# A nanobody against the sheet of an acyl-CoA thioesterase

The nanobody covered a patch of β-strands and neighbouring loops on an acyl-CoA thioesterase from a candidate division Zixibacteria bacterium. This surface mixed exposed acidic side chains with aromatic and aliphatic ones.

Target sequence: MYELDINIKLHETDAAGVLFFGNYFKLAHDTYEQYMQSIGFDFRYIIDKASYLILIVHAESDFHKPVYVGDAVRVTMSVEKIRHTSFELVYYVSHKNSQQEGNHFQSLPEGEYNVATVKTVHVVVDKESGKPTSLPDQLKAELEKLIQPA

Starting nanobody: QVQLVESGGGVVQTGDSLMLSCTVSGHTSSTYPTGWFRQTPRKQREFVAAINWSGSSAIYGNSVKGRFTVSRDNAKNMVYLRMNSLKPEDTAVYFCAVKPFSSTLTPYPIAYGYWGQGTQVTVSS

This is the structural model for those sequences.
Amino acid sequence: MYELDINIKLHETDAAGVLFFGNYFKLAHDTYEQYMQSIGFDFRYIIDKASYLILIVHAESDFHKPVYVGDAVRVTMSVEKIRHTSFELVYYVSHKNSQQEGNHFQSLPEGEYNVATVKTVHVVVDKESGKPTSLPDQLKAELEKLIQPA
Amino acid sequence: QVQLVESGGGVVQTGDSLMLSCTVSGHTSSTYPTGWFRQTPRKQREFVAAINWSGSSAIYGNSVKGRFTVSRDNAKNMVYLRMNSLKPEDTAVYFCAVKPFSSTLTPYPIAYGYWGQGTQVTVSS
């Protein structure tokens, strides 16, 4: 799995200091972009030079627990599925803060708990035709390394 | 939006059997895998078992394989953990949990977004 640690900033929260629900997708996407860069798939290069684009065609999230300004969270990304022209990513947003909240984790042991789950579906499209096309071989090989074993 | 309530915990003797229940309510339609975890005061959460929505596939932790069976009844929104040949080492708080968005079974707690409050199982020697 690929991980990114993020501190939640004031401007990412609502008036109550709770992470705004839409910003979970931003946290997931920041993790995805950093991963892609780390494996040699720079988005600036893809946009400017590659014959393909990678589009997000579906996204969904469940929000399990609130996250507050100043919290440190970890986004853990794994590959759920790889198809011929598409792939699915799942992201677990977690934090290590169990001592201060009156939430469902209050009776649970100390530890890192999943506070939100995000799923995205990505399709590789040919720039010229706009139609789905096969994943680049090197991208597929790197994504296969992130499939979580049963 | 998913609510979980465990029941069926108690005090039993070594060698006894016990069945835990988890009522899963809330969010509808695509149903998610359900897992069982357990915790003692000084250890991290231990994976016990997980079952997919249809009940057709299950995975077990090494310490319980062959003794415990996970099952479900979707008409009743129930998931069960049948624990046979109980040992003092099985003494723990048992939690059920739900993994959203994916049918893939996993032993990793971080994948489970919804948790029950737990039920105590105590196995006397």

All structures and outcomes here are predictions from a structural model, plausible but untested by experiment. Numbering runs sequentially along each chain and follows no antibody scheme.

At the start, CDR3 made most of the contacts. Binder F101 lay across target E60, S61, D62, T117 and K119, while binder S102 and T104 hydrogen-bonded to target E80. Binder I110 and A111 covered target Y92, and binder Y114 engaged target D62 and H64. Framework residues leaned against the target loop from L108 to Y113.

## CDR3 over the strands and the target's termini

With P100L+F101G, the binder was predicted to bind far less avidly than the starting design. Binder P100 had rested on target T117, next to the F101 ring, and the mutant could not be placed reliably. Losing the ring and loosening the backbone probably cost a good deal, though the two effects were not separated.

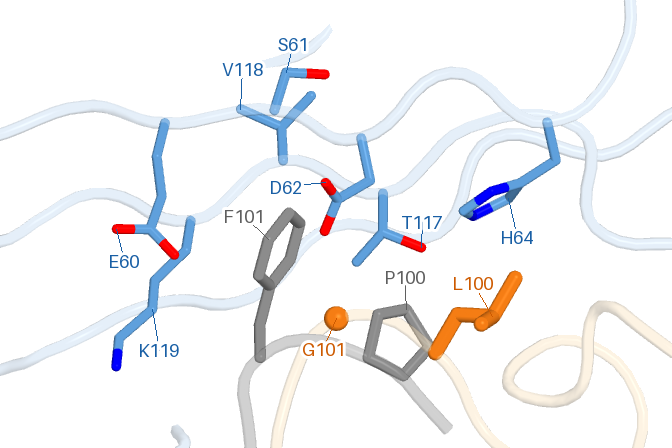
P100L+F101G near target E60, D62, T117 and K119, with old side chains gray, new ones orange and target residues blue. Dashes in these pictures mark polar contacts in a single prediction; the text follows the consensus of the predictions, so the two can differ.

The next mutant was Y32A+K99S+S103D+Y108W, and the computed outcome for binding was a steep decline. The original residues had only grazed target D62, Y92, E80 and P149, respectively. No convincing pose emerged, and such light contacts did not explain why.

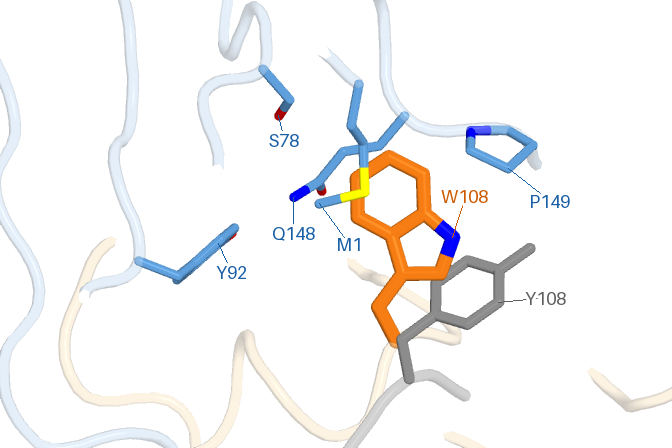
Y108W near target M1, Y92, Q148 and P149.

I'd call S103D+Y108L a predicted winner for binding. Binder L108 settled against target M1, a reasonable hydrophobic pairing, where tyrosine had only brushed target P149. Binder D103 made no lasting contact, and F101 additionally reached target V118. Both substitutions were kept in what became the best design so far.

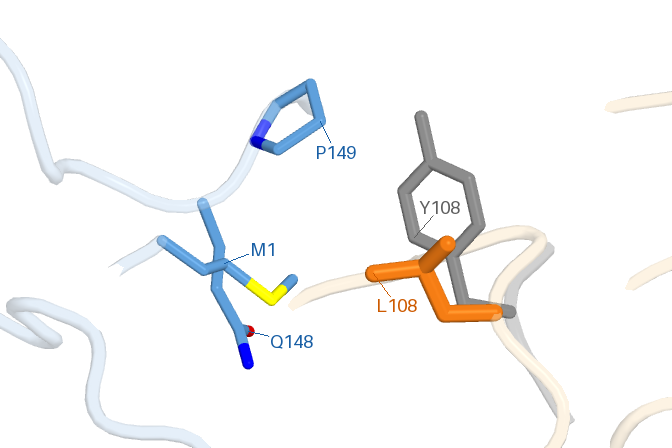
Y108L beside target M1, Q148 and P149.

## Around target E80 and Y92

When P33V+T104N+L105P+L108N was introduced, the modelled complex was tighter. Binder N104 hydrogen-bonded to both the side chain and backbone of target E80, where threonine had reached only the side chain. The backbone of binder D103 bonded to E80 too. Binder V33 stayed off the interface and P105 remained peripheral, while packing on target M1 and V118 faded. The richer network around E80, perhaps steadied by the proline, may have outweighed those losses. All four substitutions were carried forward.

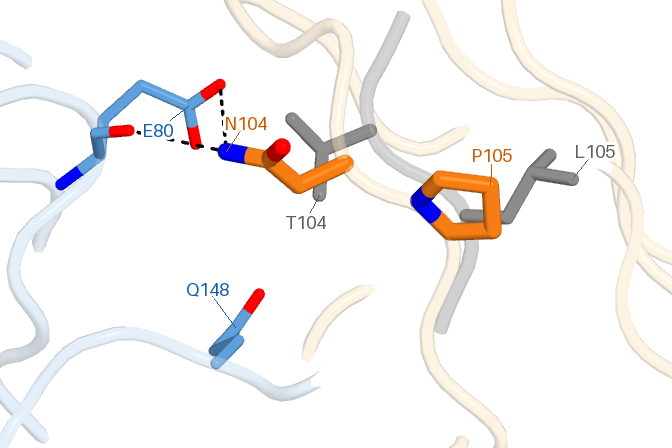
T104N+L105P beside target E80 and Q148.

With K99R+D103S, the binder was expected to bind less avidly than the best design so far. Arginine traded the lysine's hydrogen bond to target Q148 for a salt bridge to target E80 and a hydrogen bond to target Y92. Binder position 103, however, lost its backbone bond to E80. An exposed salt bridge has to compete with water, which may have limited its worth.

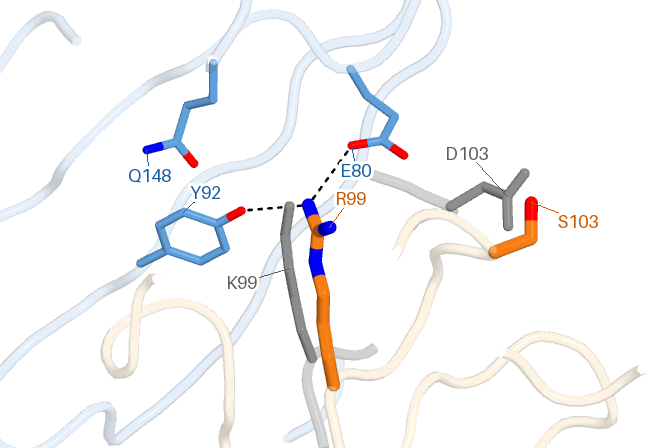
K99R+D103S near target E80, Y92 and Q148.

The binder next received S102H+Y112P, and predicted binding fell sharply. Binder S102 had hydrogen-bonded to target E80, and Y112 had skimmed target N114. The mutant found no dependable pose. Histidine may have been too large for the serine's place, or proline may have bent the loop.

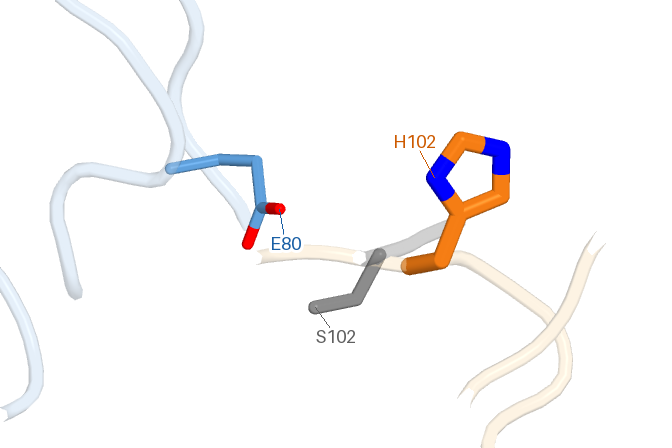
S102H laid onto the earlier design's pose, beside target E80.

I'd call D103S+A111P a loser for binding in the model. This time serine preserved the backbone bond to target E80. Proline sat on target Y92 as alanine had, and added a backbone bond to target N114. The contacts left the decline unexplained, though both mutants restoring serine at binder position 103 had now fared worse.

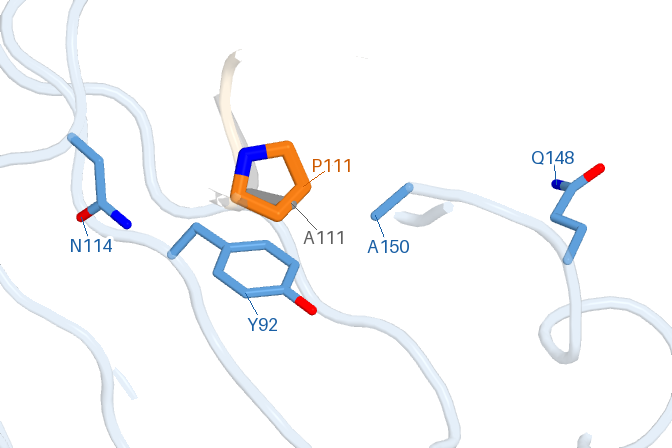
A111P near target Y92 and N114.

## The strand face and the rim at target H64

When P105A+G113I was introduced, the predicted complex was much weaker. Binder P105 had lightly touched the target's C-terminus, and G113 had grazed target H64 and N114. With the mutant's placement uncertain, I could only suspect that a branched side chain disturbed a loop shape available to glycine, or that the proline's stiffness was missed.

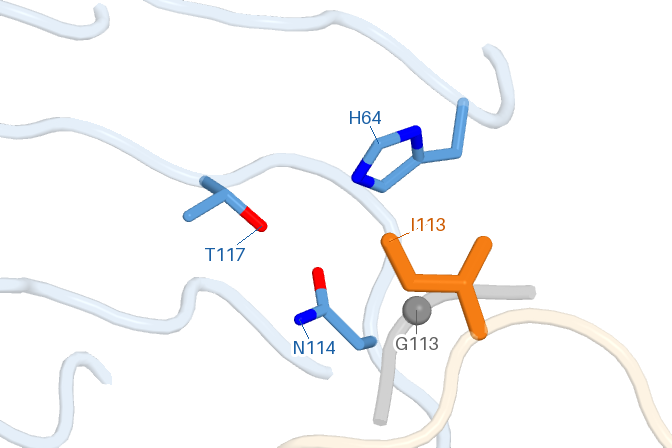
G113I near target H64, N114 and T117.

With F101L+A111L, the binder was computed to bind less avidly. Binder L101 gave up the ring's contact with target D62 and picked up V118, while binder L111 reached past target Y92 to M1. The pose shifted, and the backbone bond to target N114 passed from binder I110 to L111. The new packing apparently did not make up for the rearrangement.

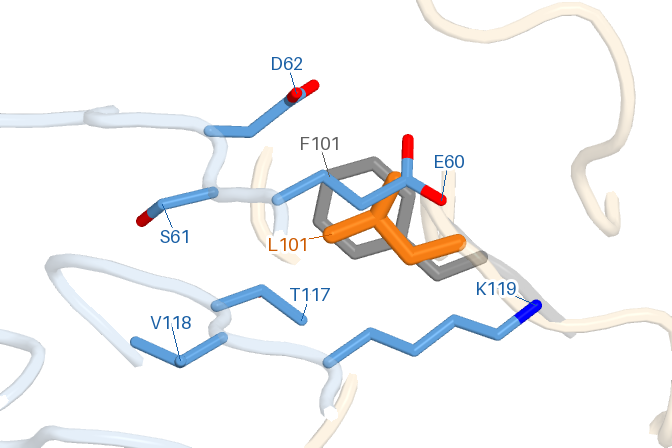
F101L against target E60, D62, T117, V118 and K119.

Then came P100V+T106G, and the predicted outcome for binding was an improvement. Valine kept the proline's contact with target T117 and also pressed on target D62. Binder position 106 stayed marginal, brushing target P149 instead of Q148. Valine may have fitted the sheet better, or glycine may have relaxed the turn. The pair joined the best design so far.

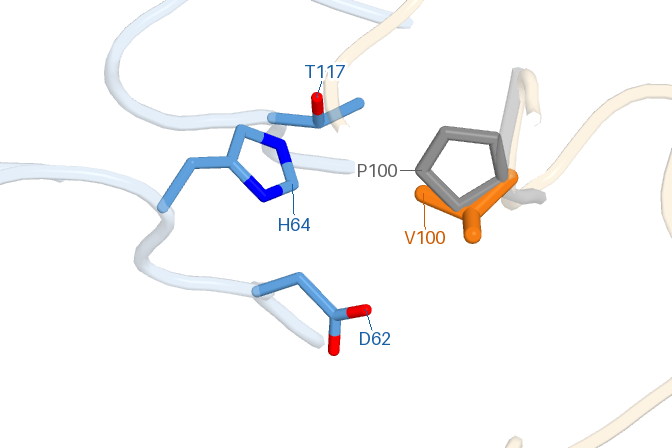
P100V beside target D62, H64 and T117.

## The acidic side chains and their neighbours

I'd call S102K+Y112H a heavy loser for predicted binding. Lysine replaced the serine's hydrogen bond with a salt bridge to target E80, and also reached target S78 and V90. Meanwhile, binder D103 and N104 lost hydrogen bonds to E80. Binder H112 remained as peripheral as the tyrosine, so I suspected that the long lysine had disrupted a network worth more than its charge.

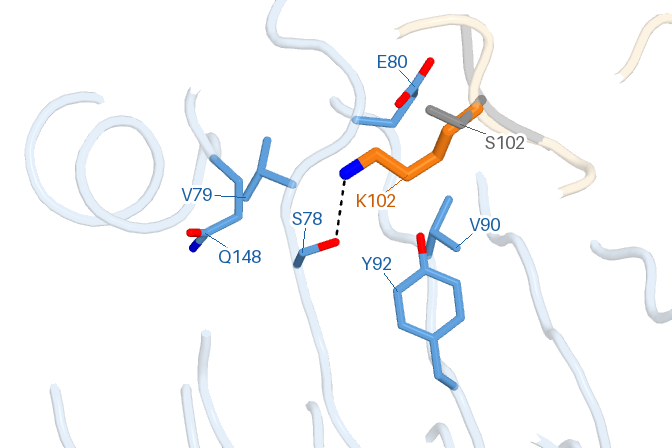
S102K among target S78, E80 and V90.

When F101M+G113R was introduced, the modelled complex was about as tight as the best design so far. Methionine covered most of the ring's footprint, exchanging target D62 for V118. Arginine, where glycine had hardly touched, formed a salt bridge with target D62 and a hydrogen bond to target H64. The pose moved, binder V100 lost its packing, and binder Y114 lost its bond to D62. Gains and losses seemed to cancel, and neither substitution was kept.

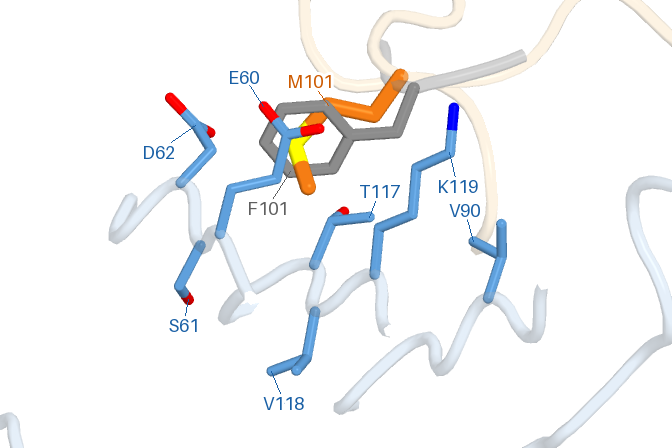
F101M against target E60, D62, T117, V118 and K119.

With F101W+A111L, the binder was predicted to bind far less avidly. Tryptophan retained the phenylalanine's partners and added target V118, and leucine again reached target M1. Binder V100, though, came off target D62. Two enlarged side chains may have hindered close seating, but the contacts hardly accounted for so large a drop.

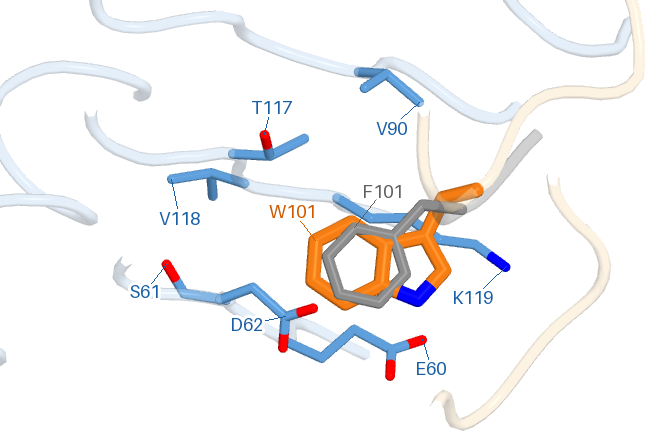
F101W over target E60, D62, T117, V118 and K119.

Another mutant carried S29G+G113R, and the computed result was a large decline in binding. Binder position 29, in CDR1, lost a faint contact with target E60. Arginine again engaged target D62 and H64, while binder V100 lost its packing and Y114 its hydrogen bond. Since G113R had been tolerated alongside F101M, either methionine had compensated there or S29G did harm here.

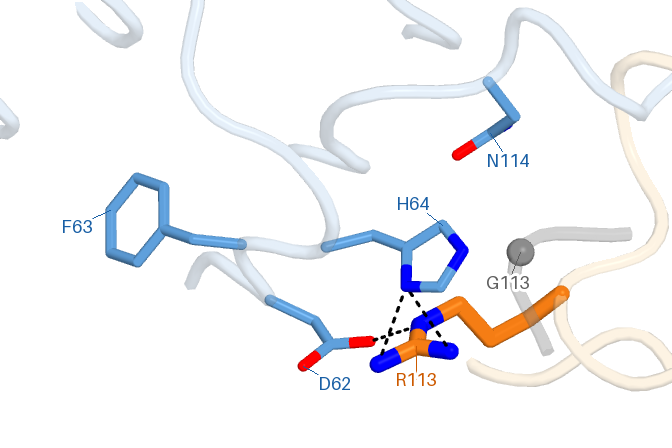
G113R beside target D62, F63, H64 and N114.

On the prediction, I'd call F101N+G113Q a loser for binding by a wide margin. No trustworthy pose was found. A small polar amide was probably a poor replacement for a ring spanning the target's strands, although glutamine near target H64 could have contributed.

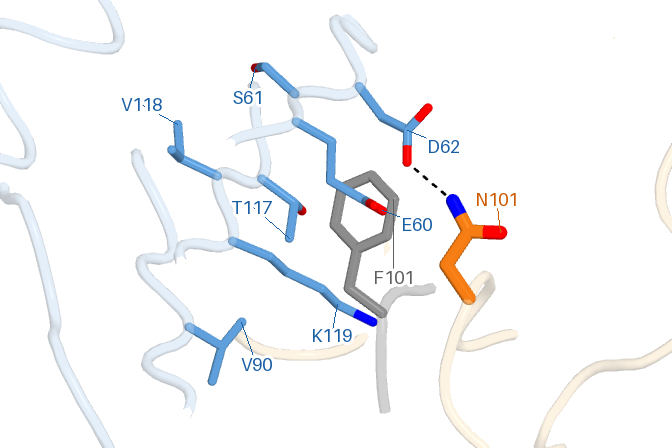
F101N near target E60, D62, T117 and K119.

When F101W+I110L was introduced, the computed complex was weaker. Tryptophan kept most of the phenylalanine's contacts but lost target S61. Leucine preserved the isoleucine's packing on target S94 and its backbone bond to target N114, and added target E112 and Y113. The contacts did not reveal which substitution was responsible.

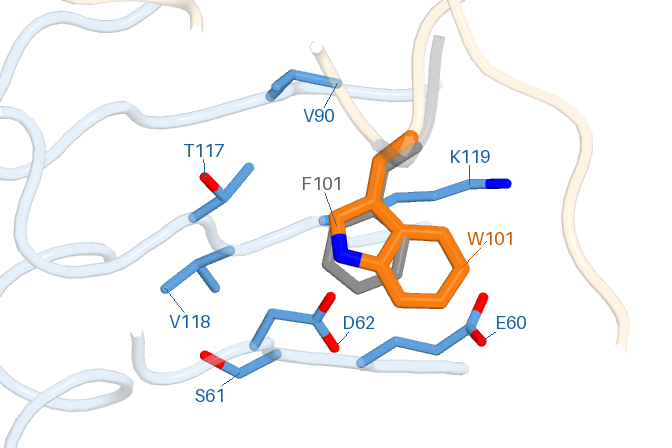
F101W beside target E60, S61, D62, T117 and K119.

## The interface as a whole

The best design overall was the one reached with P100V+T106G, which differed from the start by P33V+P100V+S103D+T104N+L105P+T106G+Y108N. It was predicted to bind far better than the starting nanobody, with moderate confidence in its interface.

Final nanobody: QVQLVESGGGVVQTGDSLMLSCTVSGHTSSTYVTGWFRQTPRKQREFVAAINWSGSSAIYGNSVKGRFTVSRDNAKNMVYLRMNSLKPEDTAVYFCAVKVFSDNPGPNPIAYGYWGQGTQVTVSS

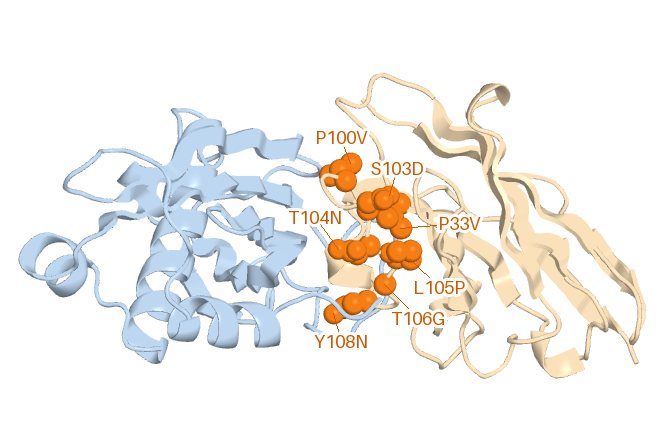
The final complex, with the target pale blue, the binder pale orange and side chains that differ from the start as orange spheres.

Because substitutions always came in groups, single-position preferences remained inferences. On the strands around target D62 and T117, the predictions favored a compact valine at binder position 100 beside phenylalanine at 101. Around target E80, they favored short polar residues, binder S102, D103 and N104, bonding through side chains and backbone and followed by proline and glycine. Binder I110 and a small A111 covered target S94, N114 and Y92. Binder Y114 held target D62 and H64, and framework R45 and W115 rested on target Y113.

The predictions argued against glycine, asparagine, leucine or tryptophan at binder position 101, and against larger residues at 102 or 111. No mutant that replaced binder G113 came out ahead. Long basic side chains reaching target E80 or D62 also brought no predicted gain, and each such salt bridge came with the loss of an existing hydrogen bond to the same acid.